Substitutions in an antibody Fv against a Rhizobiaceae acyl-CoA thioesterase

The starting design was an antibody Fv modelled against a helix and a neighbouring loop of an acyl-CoA thioesterase from Rhizobiaceae. All structures here were predicted, and every effect reflects a computed score for the interface, not a measurement.

Target sequence: MHSFAYISYAEEALADFWAAHAPDMPLPAFGVSRVGCQLHRALQVGETVTTAVRVSKIGGKTAGFSILMERGTELVAEAEIVWAACNPDTGEPIPLPEDLRDWLYKYLE

Starting design: VH: QVQLQESGPGLVKPSQTLSLTCSFSGFPDIKSVLRVGWIRQPSGKGLEWLAHIIRYDVILYNPSLKSRLTISKDTSKNQVSLKITSVTAADTAVYFCAHRAPREPAFRYWGQGTLVTVSS VL: DIQMTQSTSSLSASVGDRVTITCRASQSIDDYLNWYQQKPGKAVKLLIYYANKLQSGVPSRFSGSGSGTDYTLTISSLQQEDFATYFCQQSEDFALTFGQGTKLEIK

Predicted structure:
Amino acid sequence: MHSFAYISYAEEALADFWAAHAPDMPLPAFGVSRVGCQLHRALQVGETVTTAVRVSKIGGKTAGFSILMERGTELVAEAEIVWAACNPDTGEPIPLPEDLRDWLYKYLE
Amino acid sequence: QVQLQESGPGLVKPSQTLSLTCSFSGFPDIKSVLRVGWIRQPSGKGLEWLAHIIRYDVILYNPSLKSRLTISKDTSKNQVSLKITSVTAADTAVYFCAHRAPREPAFRYWGQGTLVTVSS
Amino acid sequence: DIQMTQSTSSLSASVGDRVTITCRASQSIDDYLNWYQQKPGKAVKLLIYYANKLQSGVPSRFSGSGSGTDYTLTISSLQQEDFATYFCQQSEDFALTFGQGTKLEIK
Repeated sequence: MHSFAYISYAEEALADFWAAHAPDMPLPAFGVSRVGCQLHRALQVGETVTTAVRVSKIGGKTAGFSILMERGTELVAEAEIVWAACNPDTGEPIPLPEDLRDWLYKYLE
Repeated sequence: QVQLQESGPGLVKPSQTLSLTCSFSGFPDIKSVLRVGWIRQPSGKGLEWLAHIIRYDVILYNPSLKSRLTISKDTSKNQVSLKITSVTAADTAVYFCAHRAPREPAFRYWGQGTLVTVSS
Repeated sequence: DIQMTQSTSSLSASVGDRVTITCRASQSIDDYLNWYQQKPGKAVKLLIYYANKLQSGVPSRFSGSGSGTDYTLTISSLQQEDFATYFCQQSEDFALTFGQGTKLEIK
């Protein structure tokens, strides 16, 4: 399995997390500012993993997410995705809305 | 016309539990505006944040005091309460409750404070 | 925890003076810096939030500046009602912390 596939799983898991839990509030635009992945085991093409998404970091302008990828009880990979809040028109960094910071605390590990 | 009012015991003996209540009014819907924190000030000293209920009923405690603190709410009475267990003389302070306005990172509305003395 | 330091605990000044009060954070707080005023017998009053935003109803002689770790509250022309204790507070991290306060006294 190529390393890009693990990052793709992590991004899909984060998208699913937002679809399932997203707060009912206006959201800023987000850009990905950092992606990291620690690989522990190889997966064969077509194998499935289960994912667990948590908020790992809440800054003034950024939110970090930790994604654990497991097969059964075996840890396969760990990913971190950092989002930066930005103005959708200019791309400039902006503060996270305070209501959104409150929501992120709900999921902080 | 948001108003906050602290009430407390005035005097507490060492090793006992200190209980404080913040009563608040002027909110059209308690659920939508429940962002209440507790801050204390020992005589002649600075302010120390203790605990905060924020949106989604998330509770945050000062990490250095977390094992001794319990914050809770009673929306039917428009009240937020704080308990501090195993008090000592170091817990003698004026205790404030305060409300964080929506979309602001700061405490906009404060109560007048209530003095609690821990003494034998 | 992020430590907030106000290096001056007491400051004497006269009506009409320009006064500055400083606050230093132990790490960058991304402009998440608030200023409060405390007078005996009155509720604590929010003056400035997000480092430089003036709270509604606060006189324009108050201003905030700074970035990163170093922040300043300025009173451009001190008035009699401004003699009080001033606190900075960071809200970048959930573990909210205050400076120890600067008492502004009549010279």

Binder residues carry H: or L: for the heavy or light chain, and unprefixed residues belong to the target. Numbering runs sequentially along each chain and follows no antibody scheme.

The heavy chain covered the helix. H:Arg35, H:Arg55 and H:Arg100 formed salt bridges with its acidic patch of Glu98, Asp99 and Asp102, while H:Ile54, H:Tyr56, H:Val58 and H:Leu60 of CDR-H2 lay across Asp102, Trp103, Tyr105 and Lys106. In the light chain, L:Tyr32 and L:Glu92 hydrogen-bonded to the loop backbone at Gly60. The CDR-L3 backbone held Arg101, and L:Phe94 rested on Tyr105. This design was the first baseline, meaning the best design so far, from which each mutant was made.

1. H:Y56H together with H:P105N gave a mutant that was far less likely to bind, by the model. H:Tyr56 had lain against Asp102 and Trp103, whereas H:Pro105 in CDR-H3 had only grazed Glu98. The mutant could not be placed reliably, so its contacts were unknown. A smaller ring, a loop loosened by losing proline, or both could have been responsible.

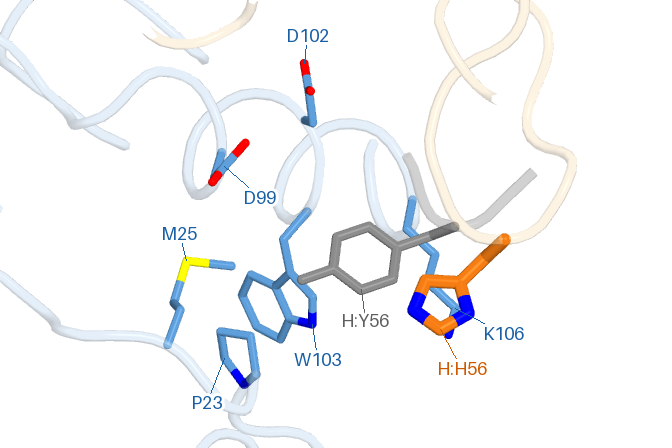
H:Y56H laid onto the earlier design's pose near target Asp102, Trp103 and Lys106, with the old side chain gray, the new one orange and target residues blue. Here and below, any dashes link polar atoms that lie close in one sampled model; the text follows the consensus of the predictions, so the two can differ.

2. The CDR-L1 pair L:D30E and L:Y32H was superior by the score and became the baseline. L:Asp30 had hardly reached Gly60, but glutamate, one methylene longer, lay against Lys61. Histidine kept the tyrosine's hydrogen bond to the Gly60 backbone and traded packing on Arg101 for Pro95. Nearby, L:Asp31 gained a salt bridge to Lys61 and L:Tyr50 a hydrogen bond to Glu98. The light chain seemed to fit better, though neither substitution could be credited alone.

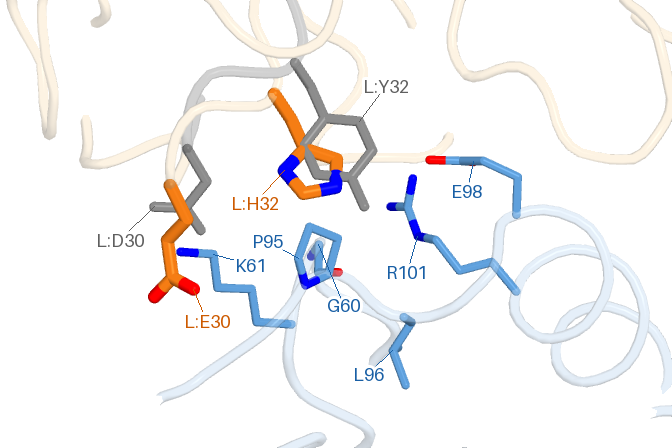
L:D30E and L:Y32H with target Gly60, Lys61, Pro95, Glu98 and Arg101.

3. With H:V58L and L:F94Y, the Fv was expected to be a weaker binder, and both were dropped. H:Val58 had touched Tyr105 and Lys106, but leucine kept only Lys106. The new CDR-L3 tyrosine still sat on Tyr105. Elsewhere, H:Ile54 lost Tyr105 and L:Tyr50 lost its bond to Glu98. Thinner coverage of Tyr105 was a plausible cause, although the added hydroxyl may also have mattered.

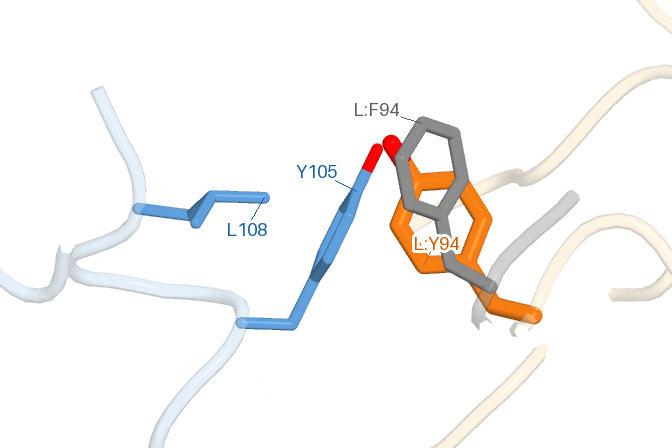
L:F94Y beside target Tyr105 and Leu108.

4. H:R103N in CDR-H3 made binding more likely, by the model, and was carried forward. Arginine had formed a salt bridge with Asp99. Asparagine stayed against that residue, hydrogen-bonded to the backbone of Glu98 and Asp99, and added a bond from its own backbone to Asp99. L:Tyr50 also settled against Glu98. With other arginines already serving the acidic patch, a short amide that reached the helix backbone was probably worth more than another charge.

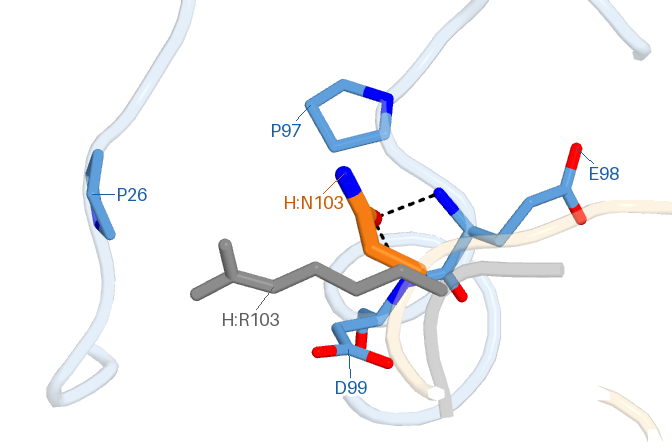
H:R103N near target Pro97, Glu98 and Asp99.

5. H:V58I was expected to give a stronger binder and joined the baseline. Valine at this stage contacted only Tyr105, while isoleucine spanned Tyr105 and Lys106. Isoleucine adds a carbon but keeps valine's beta branch, which may have extended its reach without giving up Tyr105. Leucine lacks that branch and had lost Tyr105, though in a double mutant.

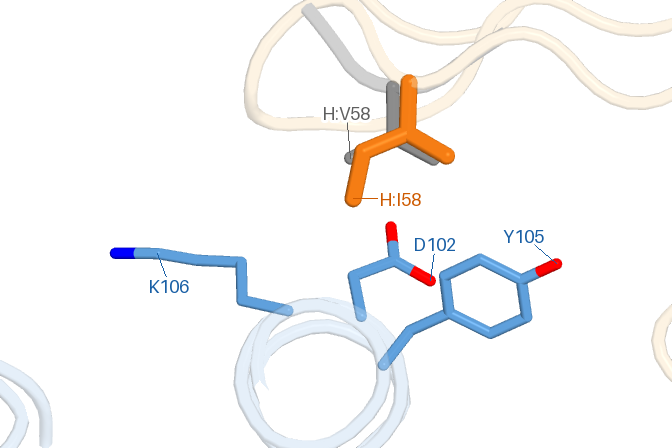
H:V58I with target Asp102, Tyr105 and Lys106.

6. H:E104Q left the score essentially unchanged and was not kept. Either side chain at this CDR-H3 position only brushed Glu98, so there was apparently little repulsion to relieve. Contacts shifted elsewhere to no net effect: L:Glu30 gained a hydrogen bond to Thr62, for example, while H:Asn103 stopped packing against Asp99.

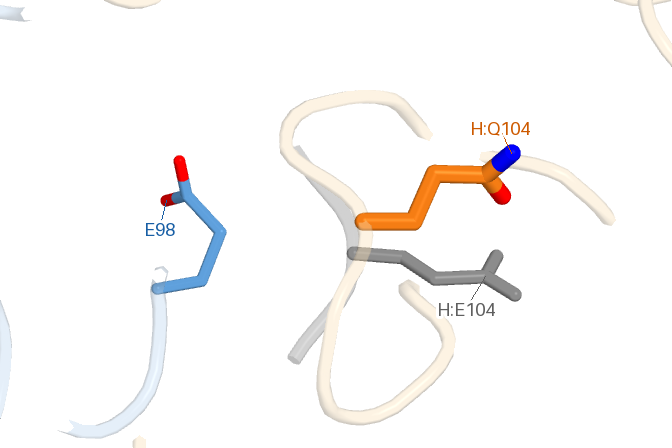
H:E104Q next to target Glu98.

7. L:D31Y was far inferior by the score. The CDR-L1 aspartate had lain against Lys61 and paired with its charge, and the tyrosine mutant had no trustworthy modelled position on the target. Losing the salt bridge was a likely cause, perhaps compounded by the bulk of the ring.

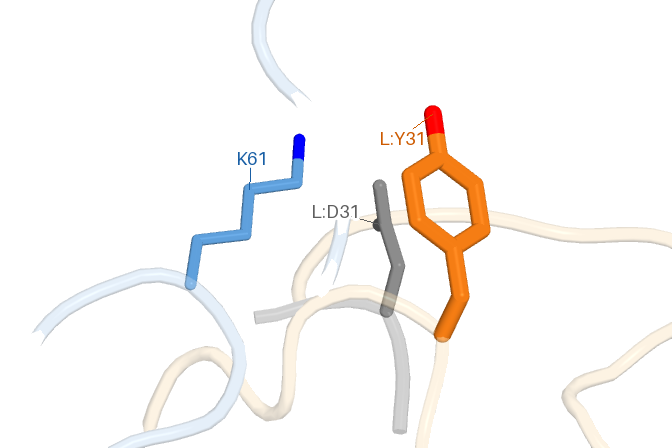
L:D31Y beside target Lys61.

8. The H:I54K mutant was expected to be a much weaker binder. Lysine kept isoleucine's contact with Asp102 and even added a salt bridge to it. However, neighbouring H:Arg55 lost both its packing and its backbone hydrogen bond there, and H:Asn103 lost its bond to the Glu98 backbone. New packing by H:Tyr56 and H:Ile58 did not compensate. Another positive charge may have crowded a site already surrounded by arginines.

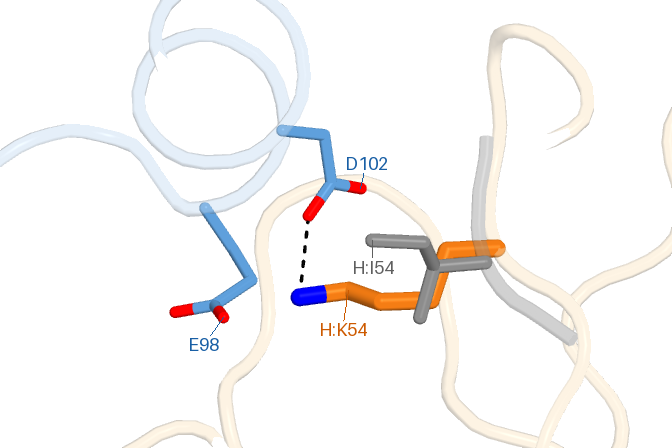
H:I54K with target Glu98 and Asp102.

9. Combining H:E104Q with L:N52S left the Fv about as likely to bind, by the model, so the baseline stood. H:Gln104 again skimmed Glu98, and neither residue at the CDR-L2 position touched the target consistently. L:Glu30 gained the Thr62 bond while H:Asn103 lost some contact with the helix. Both substituted positions appeared peripheral.

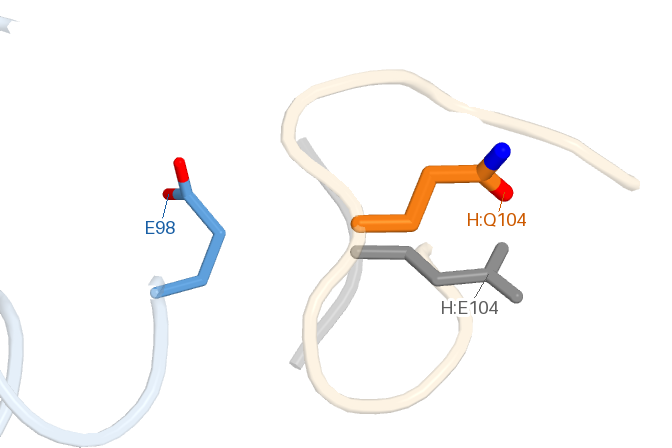
H:E104Q in the double mutant, shown with target Glu98.

10. L:S91E in CDR-L3 proved inferior by the score. Its backbone hydrogen bond to Arg101 survived, but the new carboxylate sat close to Glu98. Repulsion between the two acids was the simplest explanation for preferring a small, neutral serine.

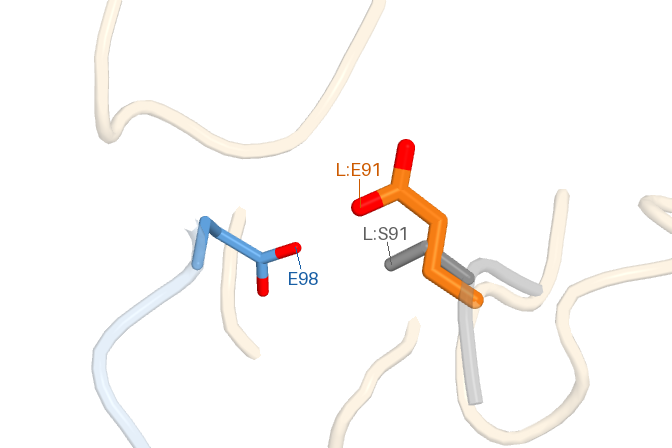
L:S91E near target Glu98.

11. H:R55K plus L:Y50E made binding far less likely, by the model. Lysine reproduced arginine's contacts with Asp99 and Asp102. The CDR-L2 glutamate still touched Pro95 but lost the tyrosine's hydrogen bond to Glu98, and H:Asn103 no longer packed against Asp99. Replacing a hydrogen-bond donor with an acid near Glu98 looked the likelier problem, but neither substitution was tested alone.

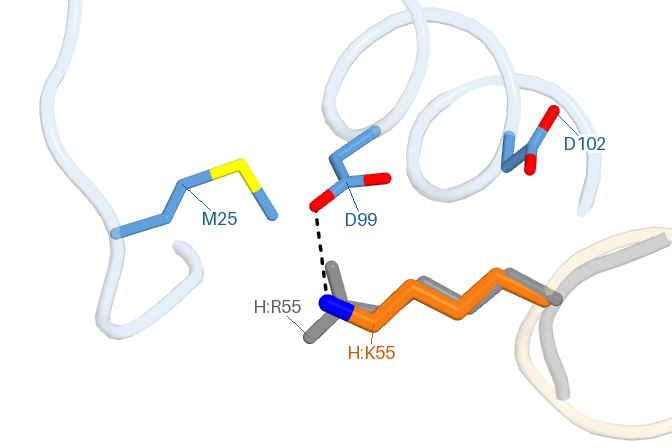
H:R55K with target Met25, Asp99 and Asp102.

12. On its own, H:Y56H was expected to yield a weaker binder. Tyrosine had covered Asp102, Trp103 and Lys106, whereas histidine reached only Lys106, suggesting that the larger ring was needed to span this stretch of helix. The same loss may have contributed to the first mutant's larger drop, although the baselines differed.

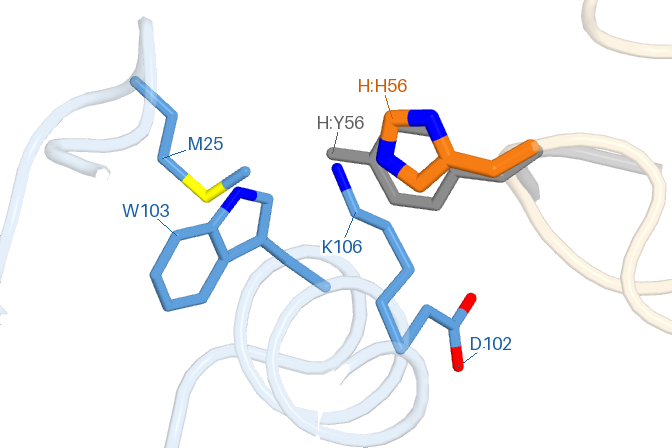
H:Y56H among target Met25, Asp102, Trp103 and Lys106.

13. The CDR-L3 mutant carrying L:E92S and L:F94R was markedly inferior by the score. Serine kept the backbone bond to Arg101 but lost glutamate's contacts with Gly59 and Gly60. Arginine stayed on Tyr105 and reached Leu108, giving up phenylalanine's packing against Ile58 and Arg101. H:Arg55 also lost its backbone bond to Asp102. Both substitutions removed contacts, so either could have driven the large decline.

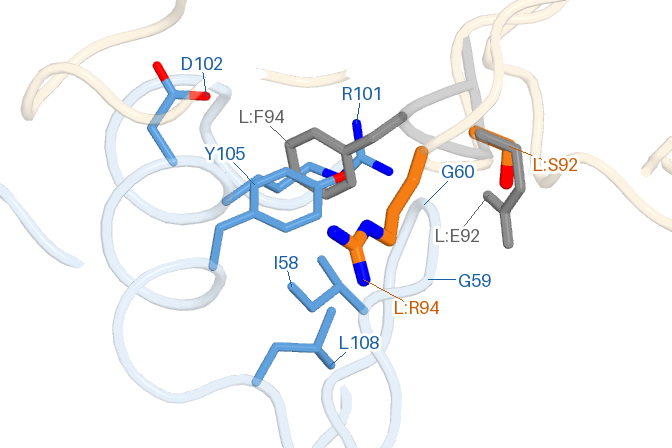
L:E92S and L:F94R with target Ile58, Gly59, Gly60, Arg101, Tyr105 and Leu108.

14. H:E104N was about level with the baseline by the score and was not adopted. Like glutamate, asparagine made only glancing contact with Glu98. H:Arg55 and H:Tyr56 picked up Asp24, but losses elsewhere, including the bond from L:Glu92 to Gly60, may have offset that.

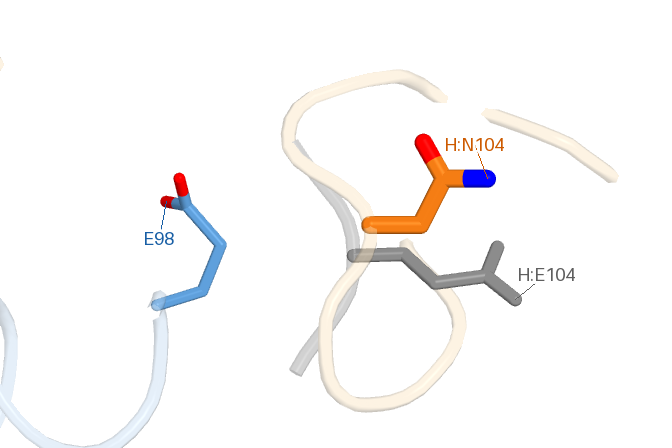
H:E104N beside target Glu98.

15. Pairing H:E104Q with L:D31G gave an Fv less likely to bind, by the model. H:Gln104 remained at the fringe of Glu98, glycine lost the aspartate's hold on Lys61, and H:Asn103 lost its bonds to the helix backbone. Since H:E104Q alone had been neutral, L:D31G was the probable cause. That both glycine and tyrosine fared worse pointed to the aspartate's charge.

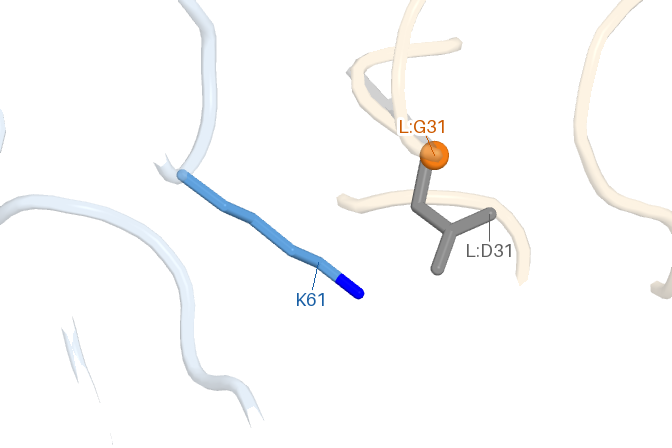
L:D31G next to target Lys61.

The best design was the fifth mutant, carrying L:D30E, L:Y32H, H:R103N and H:V58I. It was far superior to the start by the score, and its interface was predicted with moderate confidence.

Final design: VH: QVQLQESGPGLVKPSQTLSLTCSFSGFPDIKSVLRVGWIRQPSGKGLEWLAHIIRYDIILYNPSLKSRLTISKDTSKNQVSLKITSVTAADTAVYFCAHRAPNEPAFRYWGQGTLVTVSS VL: DIQMTQSTSSLSASVGDRVTITCRASQSIEDHLNWYQQKPGKAVKLLIYYANKLQSGVPSRFSGSGSGTDYTLTISSLQQEDFATYFCQQSEDFALTFGQGTKLEIK

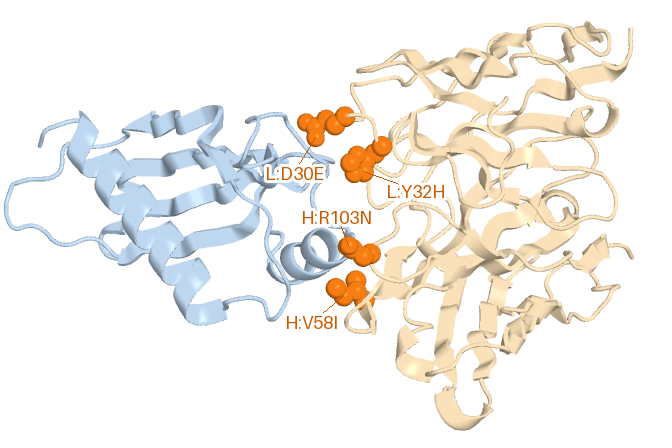
The final complex, with the target pale blue, the binder pale orange and side chains that differ from the start as orange spheres.

Against this target, the predictions favored a binder that held both helix and loop. On the helix, H:Arg35, H:Arg55 and H:Arg100 met the acidic patch, and a short amide at H:Asn103 bonded to the backbone. Aliphatic side chains at H:Ile54, H:Ile58 and H:Leu60, with large rings at H:Tyr56 and L:Phe94, covered the surface from Arg101 to Lys106. At the loop, the favored design placed the acids L:Glu30, L:Asp31 and L:Glu92 against Gly60 and Lys61, with the clearest evidence for L:Asp31. Polar rings at L:His32 and L:Tyr50 contacted Pro95 and Glu98, while H:Glu104 tolerated either amide. The predictions argued against adding acids near Glu98, removing the partner of Lys61, shrinking H:Tyr56, or exchanging H:Ile54 for a lysine, even though it made a new salt bridge.